User: I have a minibinder of 83 residues against a CsbD family protein from Bacillaceae.

Target: MSGLADKLKGTVNKAKGTVNKAKGEAKDQIGKATHDAELQAEGQLNKLKGEAQEEAGKFKENLDRKDNS

Starting design: SLAARIREIERLVRVAINQVITIARDGVADLKGLYRSLEKSGLLTDKYRRIVITHINKIINTAKGAIATILSLRRDALIDAHN

In silico complex, binder last:
Amino acid sequence: MSGLADKLKGTVNKAKGTVNKAKGEAKDQIGKATHDAELQAEGQLNKLKGEAQEEAGKFKENLDRKDNS
Amino acid sequence: SLAARIREIERLVRVAINQVITIARDGVADLKGLYRSLEKSGLLTDKYRRIVITHINKIINTAKGAIATILSLRRDALIDAHN
């Protein structure tokens, strides 16, 4: 049982894997860039230390994933 | 029979092409959803736009390559059916 059906299935599965990898790479690159921007903003707030008023925002990650790592 | 073999080859190829197109269409839709989410959140930068577009293009190119492979497999199978 090899022939055409198995080769076609392999081709489709490879395409699916490559598409899933491309999606993951895009999300990782944007997630990394977003995280770096949040760290830079926190640093700027720390440099402005001395004002009585604190920014109300807390940098919290509200991602869909369940476990924090 | 030869006709039955050819008909089965064409059926398998059609199914595989449709599967590749569906996988690619769904992947593009997912990345367009990410793009819209960034836009609504005011986070869409030129850098993020380029990242999304780059990976959409990778998905489209993946589909093109997979279809080319499927058509090559079809050609080989049709030749084998005639021999």

How does it sit?

Model: Two binder helices lie along a helical stretch of the target. From the first, I9, L12, A16, V20 and I23 follow target L4, A5, L8, V12 and V19, while L34 and L38 reach target I30. The second runs back from Y48, beside target I30, to A77, beside target L4. The contact is mostly nonpolar, with salt bridges from binder D30 to target K23 and binder K58 to target E25. All structures and binding effects here are computed estimates, untested by experiment.

User: What does G27Y+L31M do? In the binder's first helix, G27 grazes target V19 and K23, and L31 rests against K23.

Model: Predicted affinity falls, and the candidate has no reliable pose. A glycine facing the target may leave too little room for a tyrosine ring, though the methionine could also contribute.

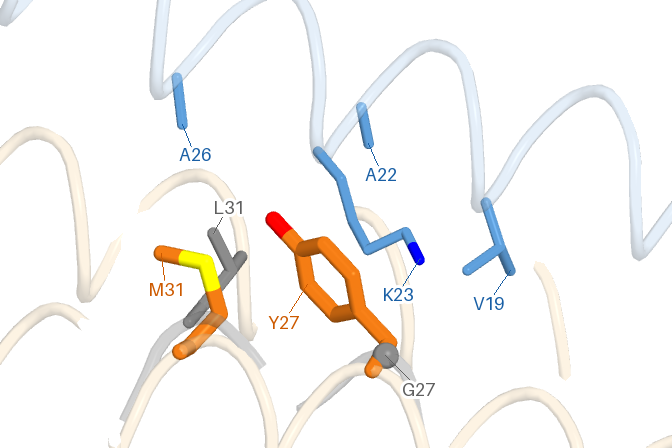
G27Y+L31M overlaid on the earlier pose near target V19, A22, K23 and A26, with old side chains gray, new ones orange and target residues blue. The close-ups each come from a single predicted structure, whose polar contacts are dashed; the text counts only contacts that most of the models share.

User: And V20A+L34F+A77V? These positions touch target V12, I30 and L4, respectively.

Model: Predicted affinity is about level, so the starting design stays. The pose shifts: F34 reaches target K27 as well as I30, V77 keeps target L4, and A20 has no steady partner. Binder T62 picks up target V19, while the binder's I70 and L73 lose target T11 and L8. The added and lost packing may cancel.

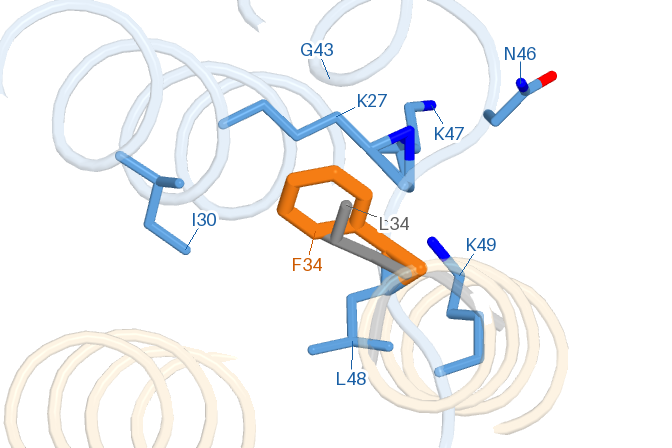
L34F near target K27 and I30, with the old binder overlaid on the new pose.

User: What about L31K+L73G? L31 lies against target K23, and L73, in the second helix, against target K7 and L8.

Model: This gives a predicted loss, with no dependable placement. Lysine would bring a positive charge beside target K23, and glycine removes a packing side chain while loosening the helix. Either could be responsible.

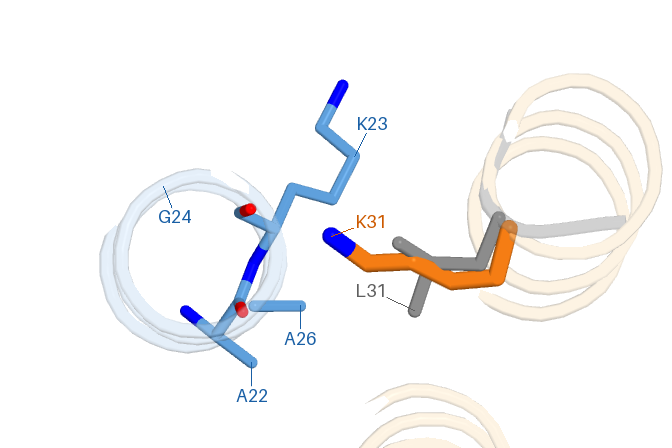
L31K overlaid on the earlier pose near target A22, K23 and A26.

User: How does K47R+I51V+I59K fare? In the second helix, K47 brushes target A33, I51 meets target A26, Q29 and I30, and I59 meets target V19.

Model: Predicted affinity drops, and the binding arrangement is uncertain. The harshest change is probably I59K, which puts a charge against a nonpolar valine, but its effect cannot be separated from the others.

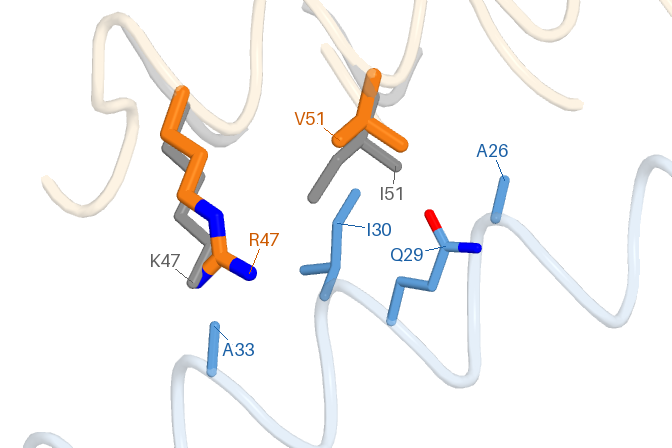
I51V and K47R overlaid on the earlier pose near target A26, Q29, I30 and A33.

User: What happens with V20Y+L34E? V20 sits against target V12, and L34 against target I30.

Model: The result is a predicted loss, without a trustworthy pose. A carboxylate is a poor partner for the hydrocarbon side chain of target I30, and tyrosine may be bulky for the space valine fills.

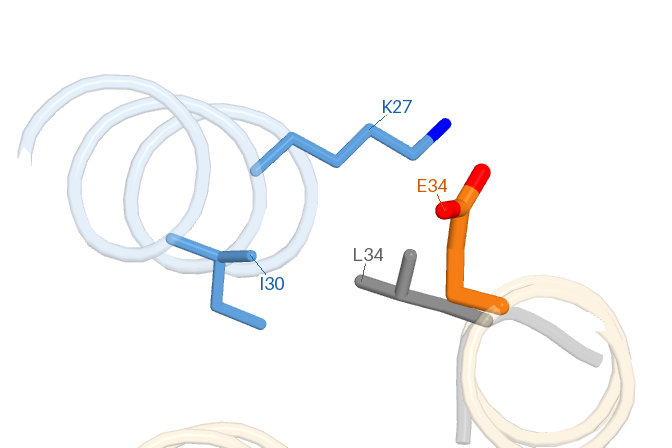
L34E overlaid on the earlier pose near target K27 and I30.

User: And L38F+H55R? L38 touches target I30, while H55 lies across target A22, E25 and A26.

Model: Predicted affinity falls, and no clear pose emerges. Arginine could in principle pair with target E25, but nothing here shows that. Both side chains grow, so crowding is one possible cause.

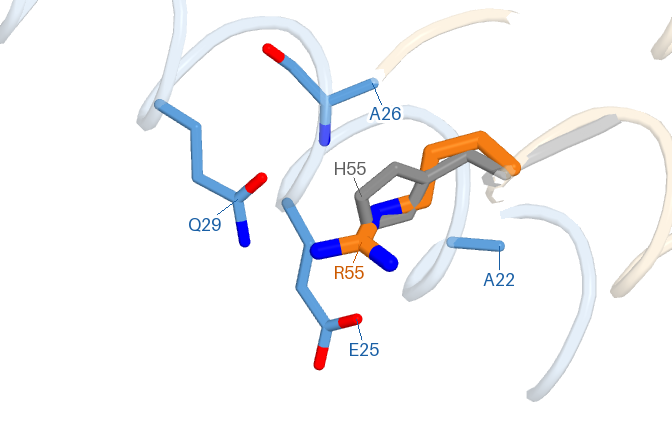
H55R overlaid on the earlier pose near target A22, E25, A26 and Q29.

User: What does Y48I+A77G do? Y48 packs against target I30 and A33 and hydrogen-bonds to target T34, including its backbone. At the other end of that helix, A77 touches target L4.

Model: It brings a large predicted gain and becomes the best design so far, so both replacements carry forward. I48 keeps target I30 but gives up the hydrogen bonds, and G77 has no steady contact. Binder T62 gains target V19, while binder L12 loses target L4. The contacts do not readily explain the gain, though a compact nonpolar side chain at 48 may let the helices settle better.

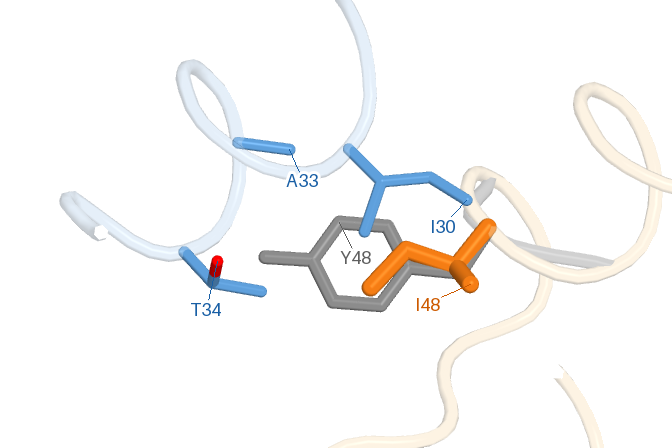
Y48I near target I30, A33 and T34, with the old binder overlaid on the new pose.

User: On that design, what about L12I+V13M+A66Q? L12 touches target A5, V13 grazes target L8, and A66 grazes target T11 and A15.

Model: Predicted affinity falls sharply, leaving no reliable pose. Positions 13 and 66 face the target and may lack room for longer side chains. Isoleucine also branches closer to the backbone than leucine, which could disturb the fit at 12.

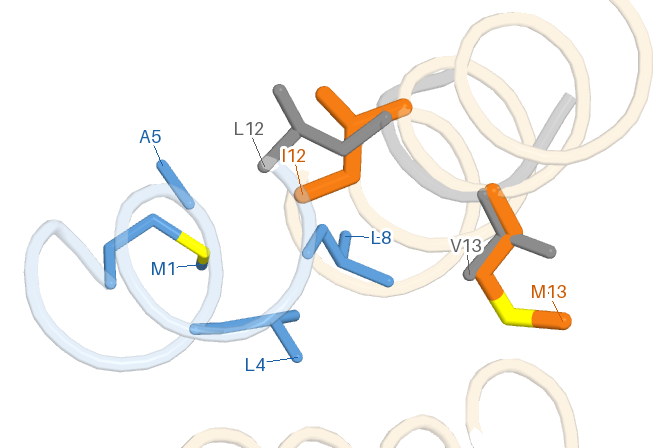
L12I and V13M overlaid on the earlier pose near target M1, L4, A5 and L8.

User: How about Q19M+V20Y? Both of these binder residues rest on target V12.

Model: There is a predicted loss. M19 keeps target V12, but Y20 meets target A15 and V19 instead. Binder K58 loses its salt bridge to target E25, and binder T62 loses target V19. The ring can be accommodated, but perhaps only by nudging the second helix.

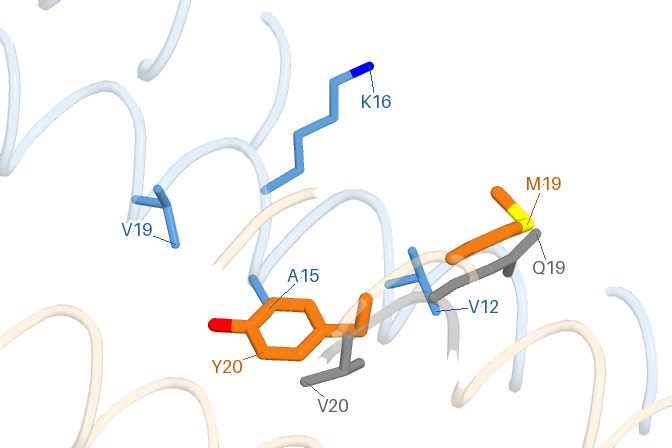
V20Y and Q19M near target V12, A15, K16 and V19.

User: And D30Y+I51E? D30 forms a salt bridge with target K23, and I51 covers target A26, Q29 and I30.

Model: The predicted loss is large, and the binder has no convincing placement. Tyrosine cannot keep the charge pair, and glutamate would press a charge into a mostly nonpolar patch, which is probably costly.

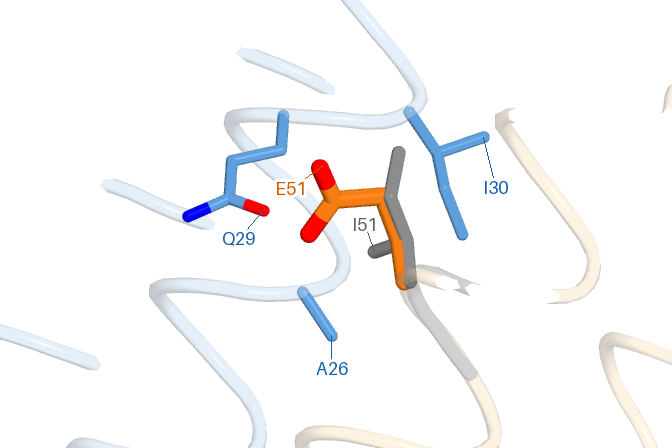
I51E overlaid on the earlier pose near target A26, Q29 and I30.

User: What comes of I51V+V52E? I51 has those same partners, and V52 only skims target I30.

Model: Predicted affinity declines. V51 still reaches target A26, Q29 and I30, E52 makes no steady contact, and L43 in the binder's loop gains target T34. Valine may fill the patch less fully, or glutamate may be unwelcome so near it.

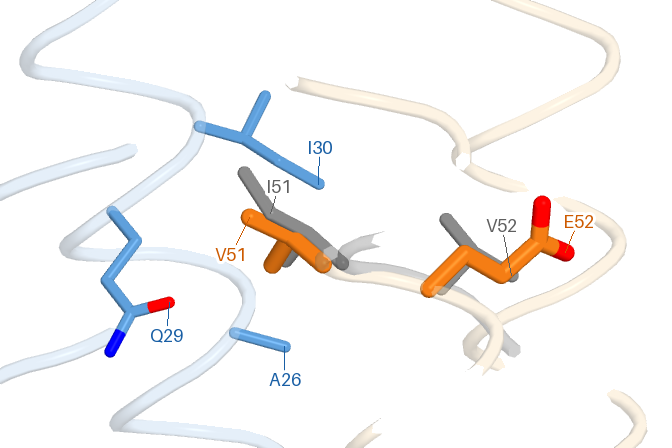
I51V and V52E near target A26, Q29 and I30.

User: What about D30S+T62V? D30 pairs with target K23, and T62 sits against target A15, T18 and V19.

Model: Predicted affinity hardly moves, and the best design so far stays. S30 only brushes target K23 and K27, while V62 keeps the threonine's partners. Since valine resembles threonine in shape, shape may matter more than the hydroxyl here. The salt bridge seems dispensable, unless valine offsets its loss.

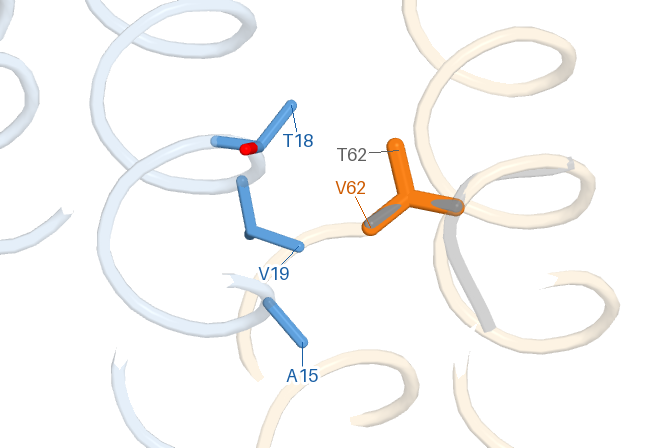
T62V near target A15, T18 and V19.

User: And R25K+H55Q? R25 has no steady target contact, and H55 covers target A22, E25 and A26.

Model: There is no clear predicted change, so neither is kept. K25 makes no steady contact either, and Q55 keeps the histidine's partners. Binder I59 gains target A22, while binder K58 loses its salt bridge and binder T62 loses target V19. Glutamine appears to fill the same role as histidine.

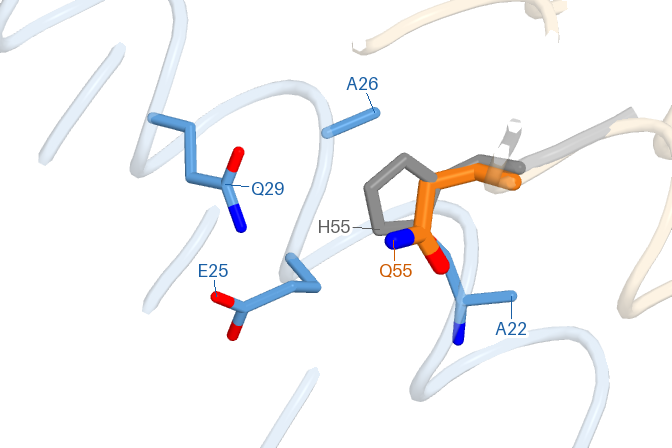
H55Q near target A22, E25, A26 and Q29.

User: How does V15I+D30E+K32R fare? Of these first-helix residues, only D30 steadily touches the target, at K23.

Model: Predicted affinity rises, making this the best design so far, with all three replacements retained. E30 forms salt bridges with both target K23 and K27, despite lying near the like charge of target E42. I15 and R32 have no steady target contact. Glutamate's longer reach is a plausible reason, although the other replacements may help the binder's own helix.

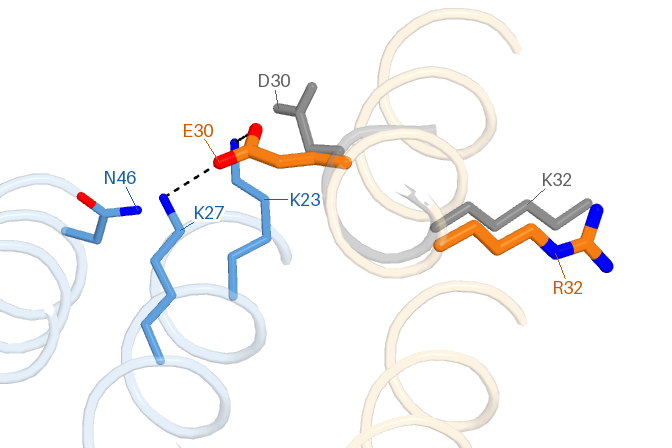
D30E and K32R near target K23, K27 and N46.

User: What does L38V+I51L+T62S do? L38 touches target I30, I51 covers target A26, Q29 and I30, and T62 meets target A15, T18 and V19.

Model: Predicted affinity drops steeply. V38 merely grazes target I30 and T34, L51 loses target A26, and S62 keeps only target T18. The binder adds contacts to target K27 and T34 elsewhere, but these apparently cannot make up for thinner packing at the replaced positions.

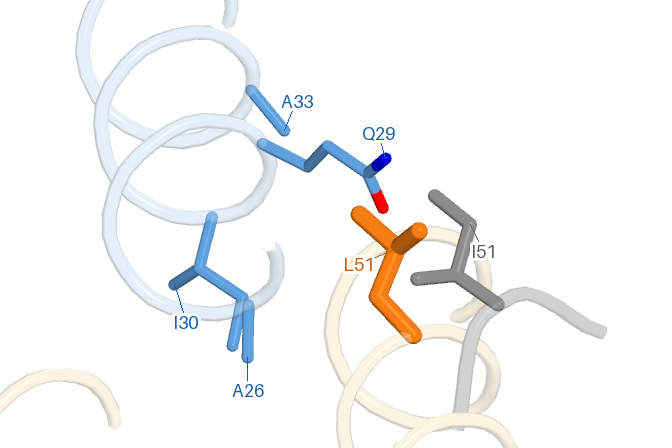
I51L near target A26, Q29, I30 and A33.

User: And H55R+K58H+I59T? H55 spans target A22, E25 and A26, K58 now just brushes target A22, and I59 meets target V19.

Model: This candidate shows a predicted loss. R55 and T59 keep the same partners, with no salt bridge from the arginine, and H58 grazes target T18 and A22. The contacts reveal little, though a smaller, more polar threonine may cover target V19 less well.

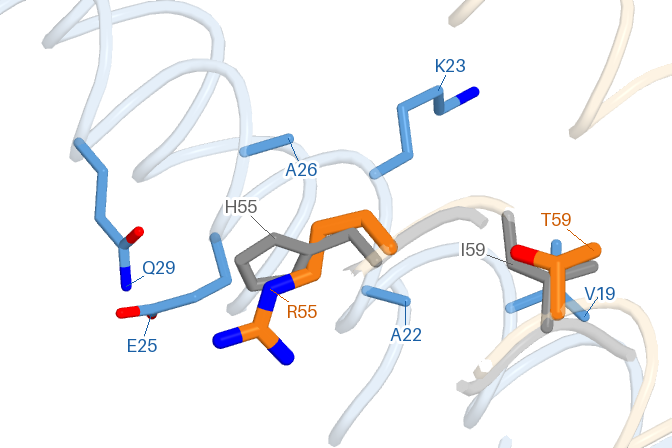
H55R and I59T near target V19, A22, E25 and A26.

User: What about R5E+G77A? R5 now lies against target M1, and G77 has no steady partner.

Model: Predicted affinity is essentially unchanged, so neither is adopted. E5 still touches target M1, and A77 restores the contact with target L4. This end of the interface seems tolerant, which hints that the earlier large predicted gain owed more to Y48I than to A77G.

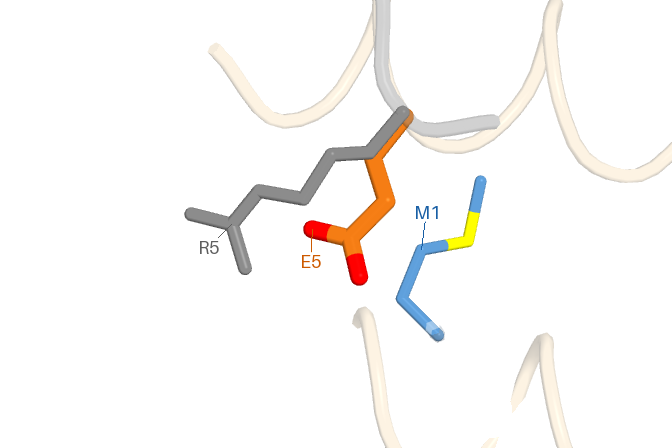
R5E near target M1.

User: And R5E+H55Q? R5 touches target M1, and H55 touches target A22, E25 and A26.

Model: The prediction shows neither a gain nor a loss, and the best design so far stands. Both new residues keep those partners, while binder I59 gains target A22 and binder T62 loses target V19. That exchange may simply balance out.

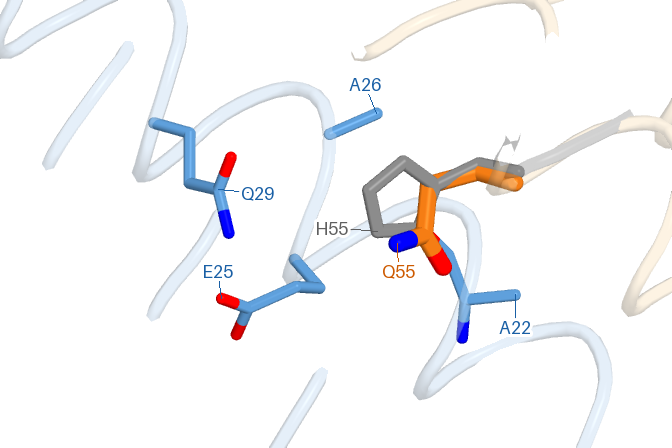
H55Q near target A22, E25, A26 and Q29.

User: What happens with I17R+H55Q? I17, in the first helix, has no steady target contact, and H55 lies over target A22, E25 and A26.

Model: There is a predicted gain, and this becomes the best design so far. R17 has no steady target contact, Q55 keeps the histidine's partners, and again binder I59 gains target A22 as binder T62 loses target V19. Because H55Q makes little difference in its other pairings, I17R or the combination probably matters. Arginine may suit a position away from the interface, but the contacts do not explain the gain.

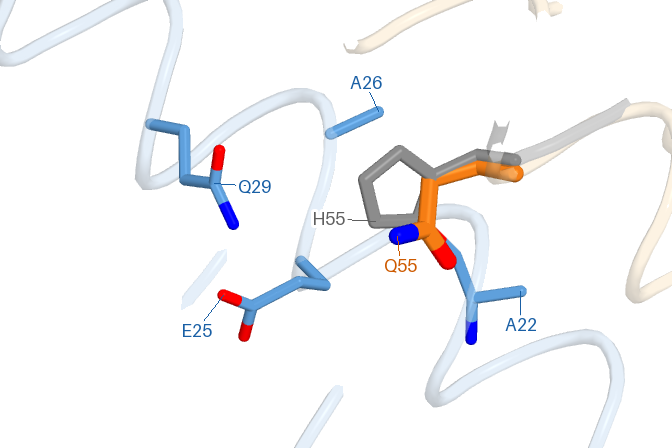
H55Q near target A22, E25, A26 and Q29.

User: Which design is best overall?

Model: That one, which carries V15I+I17R+D30E+K32R+Y48I+H55Q+A77G. It shows a large predicted gain over the start, and its interface is modeled with confidence.

Final design: SLAARIREIERLVRIARNQVITIARDGVAELRGLYRSLEKSGLLTDKIRRIVITQINKIINTAKGAIATILSLRRDGLIDAHN

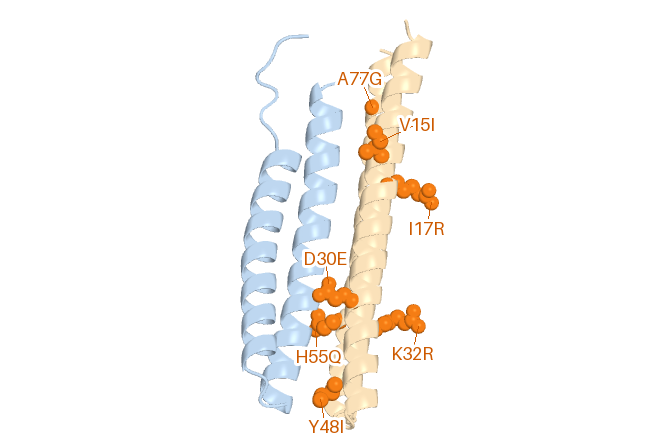
The whole final complex, with the target pale blue, the binder pale orange and side chains that differ from the start as orange spheres.

User: So what does this target want from a binder?

Model: The predictions favor closely fitting nonpolar side chains along its helical face. Binder L34, L38, I48 and I51 gather around target I30, with isoleucine favored at 48 and 51. Binder I23 and I59 cover target V19, and V20 meets target V12. Further along, binder I9 and L12 meet target L4 and A5, while A16, I70 and L73 cover target L8.

At binder position 62, threonine or valine suits target A15 and T18. Glutamine or histidine fits at 55, and glutamate at 30 can reach both target K23 and K27. Positions 5 and 77 appear forgiving.

The predictions disfavor charges at the nonpolar positions 31, 34, 51 and 59, bulkier residues at 13, 20, 27 and 66, arginine at 55, and trimmed side chains at 38, 51, 62 and 73. Because these replacements all come in combinations, each warning is an inference rather than an isolated effect.